Mutating a nanobody against a Zn-dependent hydrolase

The target, a Zn-dependent hydrolase: MLKNIKWFGQSGIKISTDKISIYVDPFMLKQSDKADIILITHDHPDHYSEKDIVKLKTNNQIIIAPFNINDTNIMLLPGNSITVKGIKIEAVPAYNIVKTNHPKSKNYAGFIITIDGVKIYHAGDTEKIPEMNNIQCDIAFLPLGQTYTMNTVAEAIDAALATKTKIAIPFHFGLAEGTLDDAKKFVSELTKKGVKSFIMKQE

The starting nanobody, 116 residues long: EVKLVESGGGLVQPGGSLRLSCAASGSISSFLFMGWYRQTPGKQRDLVADIFVNGNLRYGDSVKGRFTISRDNTKNTVYLQMNSLKPEDTAVYYCYGYLGGRRDYWGQGTQVTVSS

The two are predicted to dock like this:
Amino acid sequence: MLKNIKWFGQSGIKISTDKISIYVDPFMLKQSDKADIILITHDHPDHYSEKDIVKLKTNNQIIIAPFNINDTNIMLLPGNSITVKGIKIEAVPAYNIVKTNHPKSKNYAGFIITIDGVKIYHAGDTEKIPEMNNIQCDIAFLPLGQTYTMNTVAEAIDAALATKTKIAIPFHFGLAEGTLDDAKKFVSELTKKGVKSFIMKQE
Amino acid sequence: EVKLVESGGGLVQPGGSLRLSCAASGSISSFLFMGWYRQTPGKQRDLVADIFVNGNLRYGDSVKGRFTISRDNTKNTVYLQMNSLKPEDTAVYYCYGYLGGRRDYWGQGTQVTVSS
Repeated sequence: MLKNIKWFGQSGIKISTDKISIYVDPFMLKQSDKADIILITHDHPDHYSEKDIVKLKTNNQIIIAPFNINDTNIMLLPGNSITVKGIKIEAVPAYNIVKTNHPKSKNYAGFIITIDGVKIYHAGDTEKIPEMNNIQCDIAFLPLGQTYTMNTVAEAIDAALATKTKIAIPFHFGLAEGTLDDAKKFVSELTKKGVKSFIMKQE
Repeated sequence: EVKLVESGGGLVQPGGSLRLSCAASGSISSFLFMGWYRQTPGKQRDLVADIFVNGNLRYGDSVKGRFTISRDNTKNTVYLQMNSLKPEDTAVYYCYGYLGGRRDYWGQGTQVTVSS
């Protein structure tokens, strides 16, 4: 049963159930914790941070990524899904069309995590891509910024609408790209369009 | 089956206070968000306040600073403390909860009347 969702900055989120702790792209964590499942969207340092992963070590931990991290991680490429510890995890495409930092050929991923029928979409680092029209979710975490991921705030808004999400949350801003004002614009425009949106507290 | 039951509505003078409660039956600590909307005759339901599963709060512009939403997970109840009430706050107040997967629930509504 879903208990909480936390944001740690960049694209780092924690999803908690009454039994399972899941981290996606842990980065710059202030504290140690235990993660039963770790998902890594791609191998860039602000998403794949070995020092943050070490802070999350626990018995029988499962690490899932679309690339080989070590001999024991599960490799999950876009287009595929798996169920681990009772949690369904789907890998979906995440890539740039105009920008060059996240080529489609690298098979970088976003993830859809399903907990008791609640679908949580972590978009990874991506522009608005055609595959988003086929993603139906309850919560979408979307990158925000004009340097490496979305080309404009308007594109990020259109990406949220394409997913048909009930809740759209901006992340990946305020450090390497994007600003708080960009996030406020994202929230304001989506709210006008009837999509629940807010800036999560950074933990 | 989840049911939302509001209470605490009524008649109050301008400047007064009311506390609305919404009790949810079933396994409800799993709501992605819960909150309050209000409706005046001939208008759409407007957001008053809601609380996301992580504790993030959202308020409508006209009630910010006057209303406070809170939640008691042990009683499966969400509250709306309404202070400094104005005639413009007169409306039917609806409890709303979203479980995810297109599972949303509305209470029956409770009338709040602020009469000068």

The site joins the target's N-terminal residues to a hydrophobic patch of V118, I139, I167 and F198, bordered by charged D138, K166 and K196. Both chains are numbered sequentially, with no antibody scheme, and every mutation is in the nanobody. Structures and outcomes alike are computed, with each verdict resting on how a predicted interface scores and not on an experiment.

The first step is Y98F in CDR3, where the tyrosine lies against target D138 and K166 and hydrogen-bonds to D138. Predicted binding is far weaker, and the variant cannot be placed reliably. Phenylalanine lacks only the hydroxyl, which suggests that the bond to D138 is an anchor.

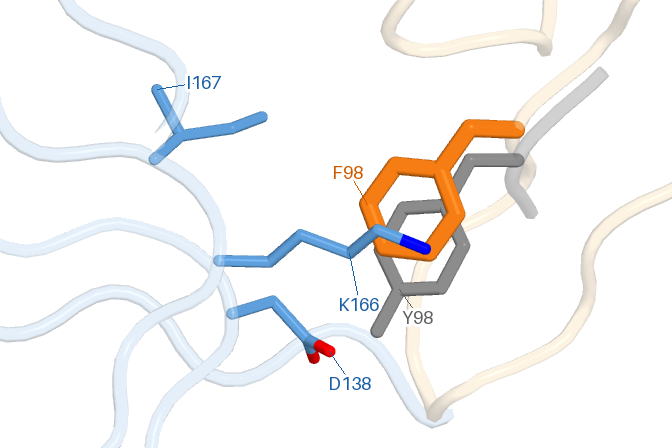
Y98F beside target D138, K166 and I167, with the old side chain gray, the new one orange and target residues blue. Dashes in these pictures mark polar contacts in a single prediction; a bond that most other predictions lack is treated as absent in the text.

F52M changes a CDR2 ring that rests on target I139, I167, I169 and F198. The variant is inferior by the score, with an uncertain pose. Methionine is hydrophobic too, but its flexible chain may be a poor substitute for a broad, rigid ring.

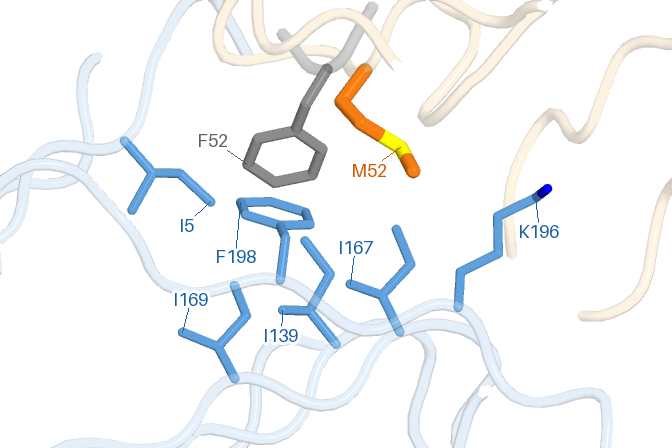
F52M among target I139, I167, I169 and F198.

In CDR3, G100R replaces a glycine that only grazes target G117, V118 and D138. This is predicted to destabilize the complex greatly, and no dependable pose emerges. Although arginine could in principle pair with D138, the loop may need glycine's small size or backbone freedom.

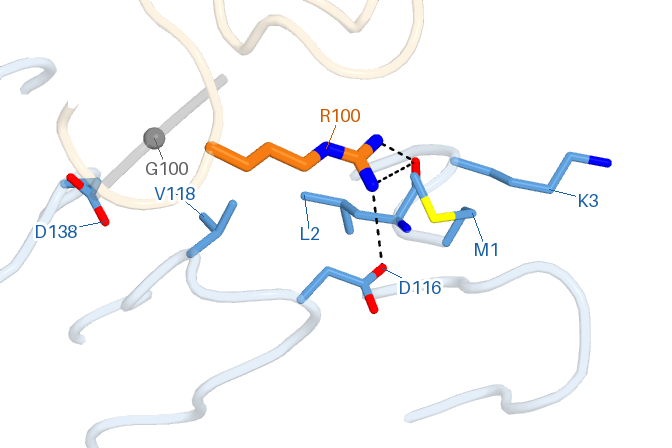
G100R near target D116, V118 and D138.

F52L puts leucine in place of the ring touching the target's three isoleucines and F198. It underperforms in silico, and its placement is unsettled. As with methionine, hydrophobicity alone seems insufficient.

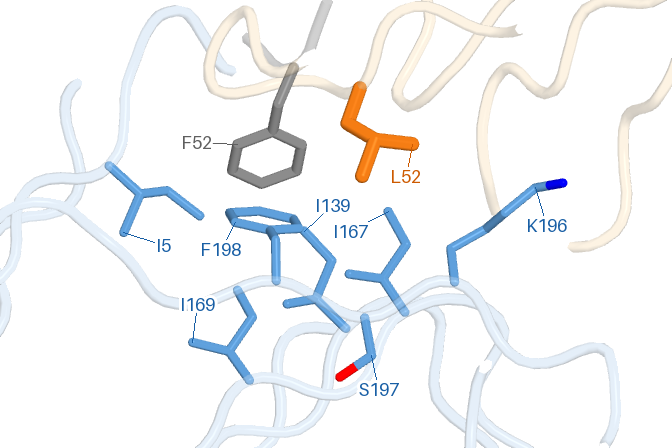
F52L with target I139, I167, I169 and F198.

Next comes N56G in CDR2. The asparagine leans on target F198 and hydrogen-bonds to the backbone of I199. Predicted binding is much weaker, with no trustworthy pose. Glycine probably leaves F198 uncovered and may loosen the loop.

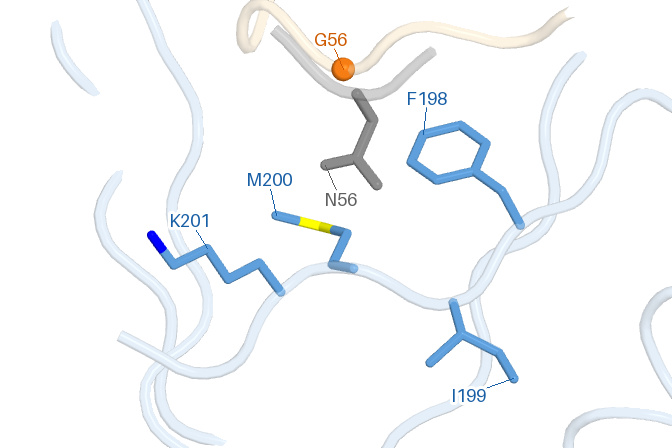
N56G next to target F198 and I199.

L32M alters a CDR1 leucine nestled against target V118, I139 and I167. By the score it is far inferior, and the binding mode is uncertain. Compact, branched leucine plausibly fits this cluster better than a longer, floppier chain. The starting nanobody remains the best design so far.

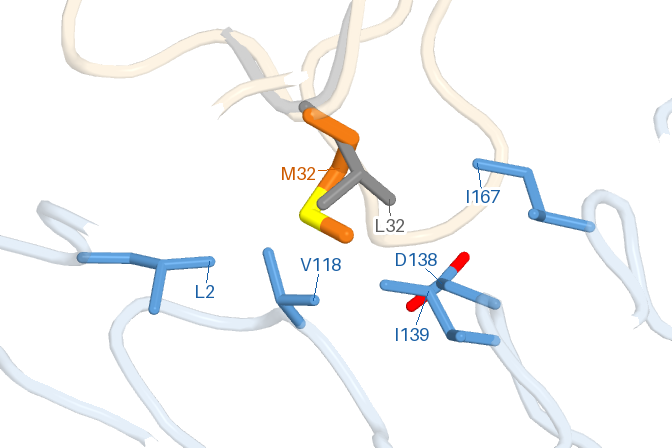
L32M facing target V118, I139 and I167.

V53W enlarges a CDR2 valine that just brushes target K3, N4 and I5. The mutation is predicted to stabilize the complex greatly and is carried forward. Tryptophan contacts target N4, I5, I139, I167, F198 and M200 and hydrogen-bonds to the I5 backbone. It appears to fill a hydrophobic space that valine cannot span, while its ring NH supplies a donor.

Other nanobody residues adjust. S30 gains a hydrogen bond to the target's L2 backbone, and framework Y37 gains one to K196. F52 trades I139 for K196, while R58 loses its contact with that lysine.

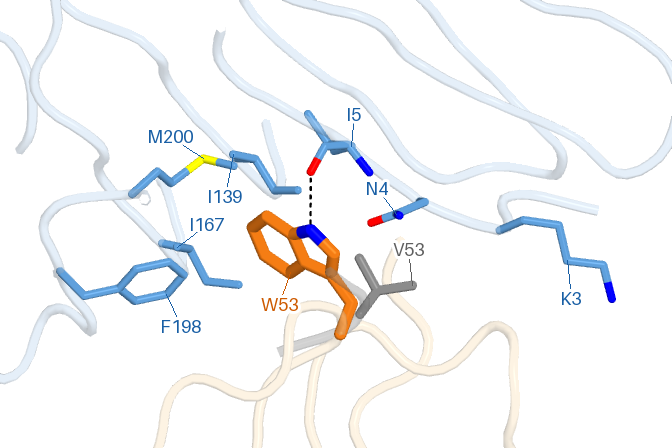
V53W amid target N4, I5, I139, I167, F198 and M200.

On this background, F52I replaces a ring that now touches target I167, K196 and F198. The variant underperforms badly in silico. Isoleucine keeps K196 and F198 but misses I167. Nanobody L32 also loses I167, and the new S30 and Y37 bonds disappear, although L32 reaches D138 and G101 gains a backbone bond to G117. The ring may therefore help position the rest of the interface.

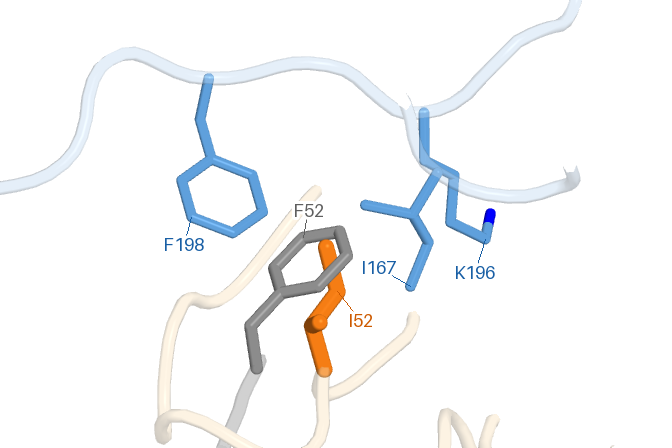
F52I beside target I167, K196 and F198.

N56V changes an asparagine whose contact at this point is with target F198. Predicted binding is stronger, and the variant becomes the best design so far. Valine keeps that contact, and nanobody Y98 gains packing against D138. A nonpolar side chain probably suits the aromatic face of F198, which glycine could not cover.

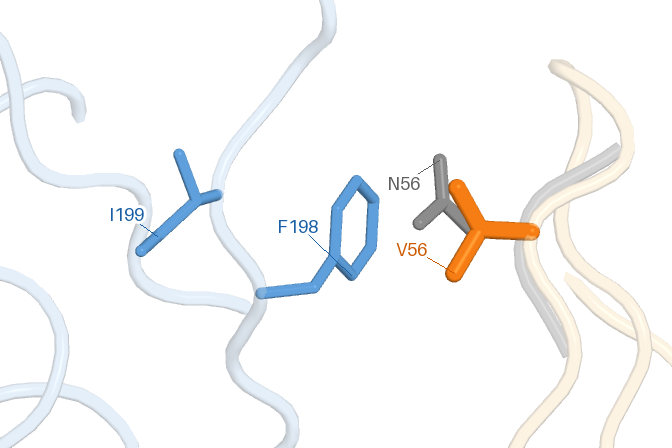
N56V with target F198 and I199.

F52G/G100D removes the ring lying against target I167, K196 and F198, and puts an acid where glycine skims G117, V118 and D138. The pair is far inferior by the score and yields no reliable pose. Losing the ring could hurt, as could placing a negative charge near D138, but this step cannot separate them.

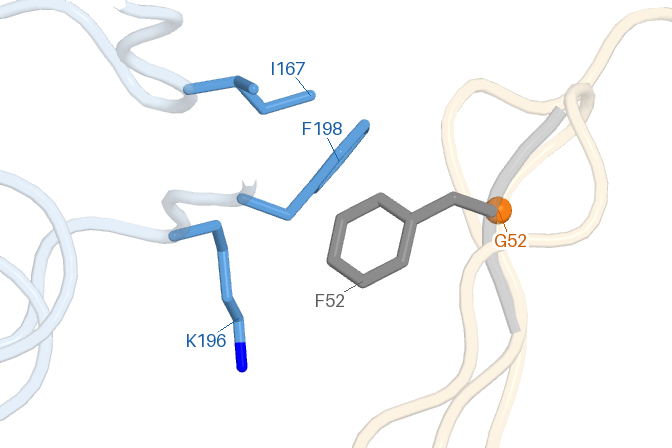
F52G near target I167, K196 and F198, with the variant laid onto the earlier design's pose.

D50L/R102E changes a CDR2 aspartate that forms a salt bridge with target K196, and a CDR3 arginine hydrogen-bonded to the backbone of K164. Together they are predicted to destabilize the complex severely, leaving its geometry uncertain. Neither new side chain can make its predecessor's polar bond, so either mutation could contribute.

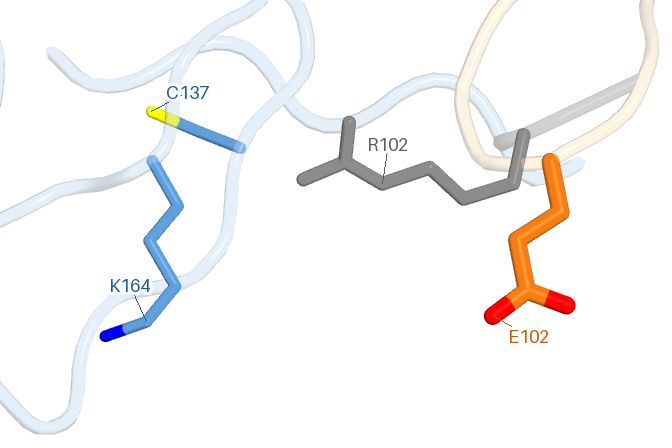
R102E near target C137 and K164, with the variant laid onto the earlier design's pose.

R58L/R102T replaces two arginines, one in CDR2 resting against target F198 and the other bonded to the K164 backbone. This variant outperforms the best design so far in silico, and both mutations are kept. L58 makes only glancing contact with target S197, and T102 with D138, so the contacts do not explain the gain. Shedding positive charge near a lysine-rich surface may help, but neither mutation can be credited alone. The bond to K164 does appear dispensable.

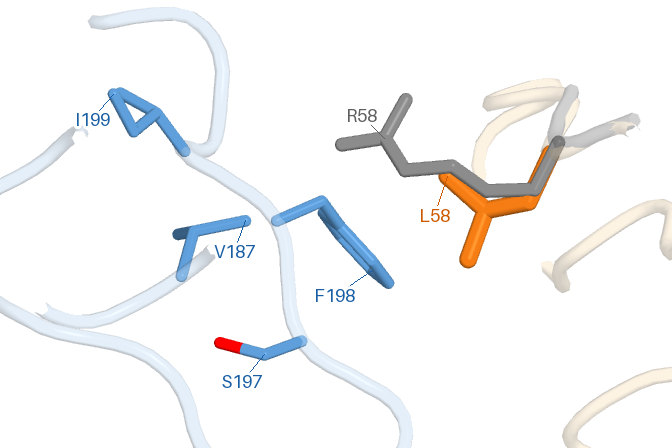
R58L near target S197, F198 and I199.

N54V swaps a CDR2 asparagine that lightly touches target F198 and M200. Predicted binding is weaker. Valine settles against F198 and nanobody W53 picks up I167, so added contact fails to account for the result. Asparagine may support a loop shape that valine does not.

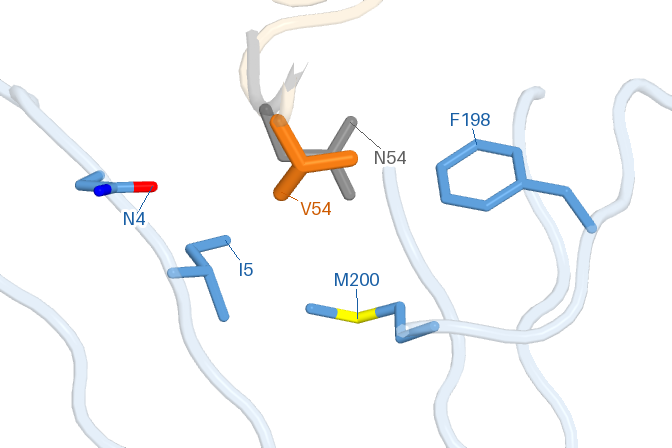
N54V beside target F198 and M200.

D50N turns the aspartate paired with target K196 into a neutral amide of similar size. The variant is far inferior by the score. N50 holds no lasting contact with the target, and nanobody W53 loses both its I5 bond and its contact with M200. This single change suggests that the negative charge helps seat the whole loop, consistent with the result for D50L/R102E.

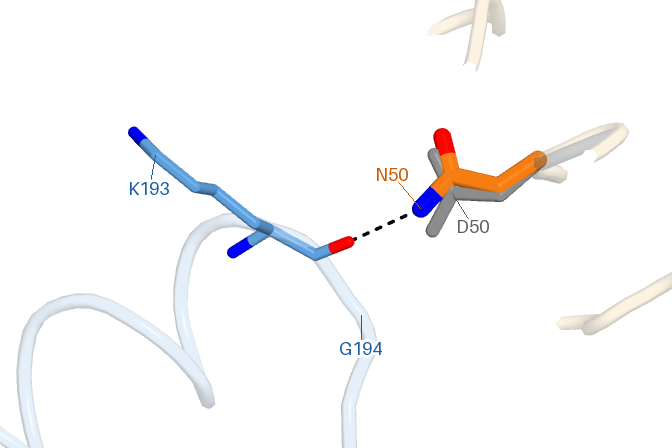
D50N near target K193 and G194, with the old binder laid onto the new pose.

N54H places a ring where asparagine grazes target F198 and M200. It is predicted to destabilize the complex considerably. Histidine meets F198 and nanobody W53 reaches I169, so again the contacts offer no explanation. Both substitutions at this position fit a possible role for asparagine in shaping CDR2.

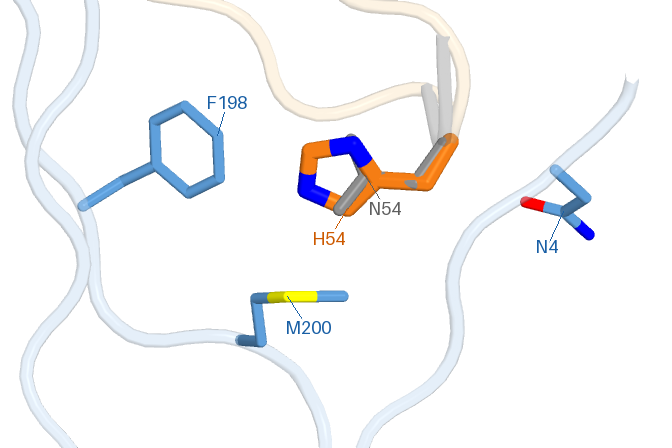
N54H with target N4, F198 and M200.

W53V restores valine in place of the tryptophan that contacts target N4, I5, I139, F198 and M200 and bonds to the I5 backbone. Predicted binding is far weaker. Valine reaches only L2 and K3, and new contacts from nanobody L32 to D138, D50 to K196 and L58 to F198 do not compensate. The reversal supports the value of tryptophan even with the later mutations present.

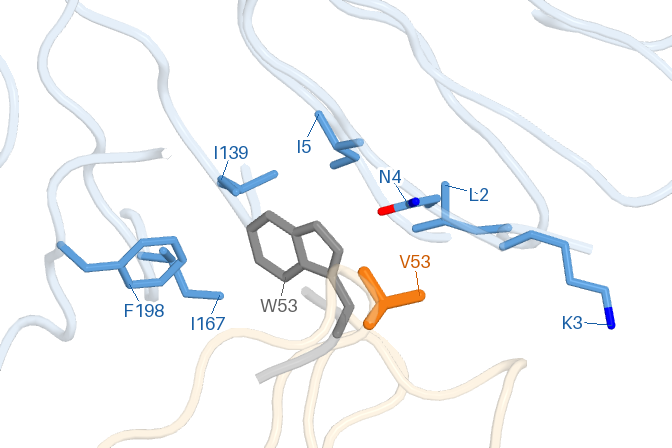
W53V near target L2, K3, N4, I5 and F198.

The best design overall is V53W/N56V/R58L/R102T, which is far superior to the start by the score and has a confidently predicted interface.

Its sequence is: EVKLVESGGGLVQPGGSLRLSCAASGSISSFLFMGWYRQTPGKQRDLVADIFWNGVLLYGDSVKGRFTISRDNTKNTVYLQMNSLKPEDTAVYYCYGYLGGTRDYWGQGTQVTVSS

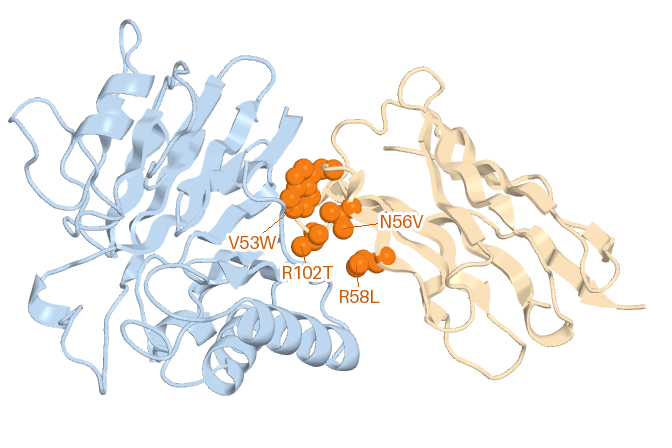
The whole final complex, with the target pale blue, the nanobody pale orange and side chains that differ from the start as orange spheres.

Against this target, the predictions favor close hydrophobic packing, chiefly from CDR2. They favor tryptophan at nanobody position 53 to span target I5, I139, F198 and M200 and bond to the I5 backbone, phenylalanine at 52 against I167, K196 and F198, and a small nonpolar side chain at 56 over F198. From CDR1, leucine at 32 suits the V118, I139 and I167 cluster, with F33, never varied, alongside it.

Around that core, they favor a negative charge at nanobody position 50 for target K196 and a tyrosine hydroxyl at 98 for D138. Nanobody Y37, G101 and R103 add modelled hydrogen bonds to K196, D138 and the D116 backbone, though none is tested by mutation. Leucine at 58 and threonine at 102 are preferred to arginines as a pair. The changes to avoid, on these predictions, are nonaromatic residues at 52, shrinking 53, glycine at 56, methionine at 32, and removing the charge at 50 or the hydroxyl at 98. Nanobody N54 and G100 are also best left as they are, however little of the target they touch.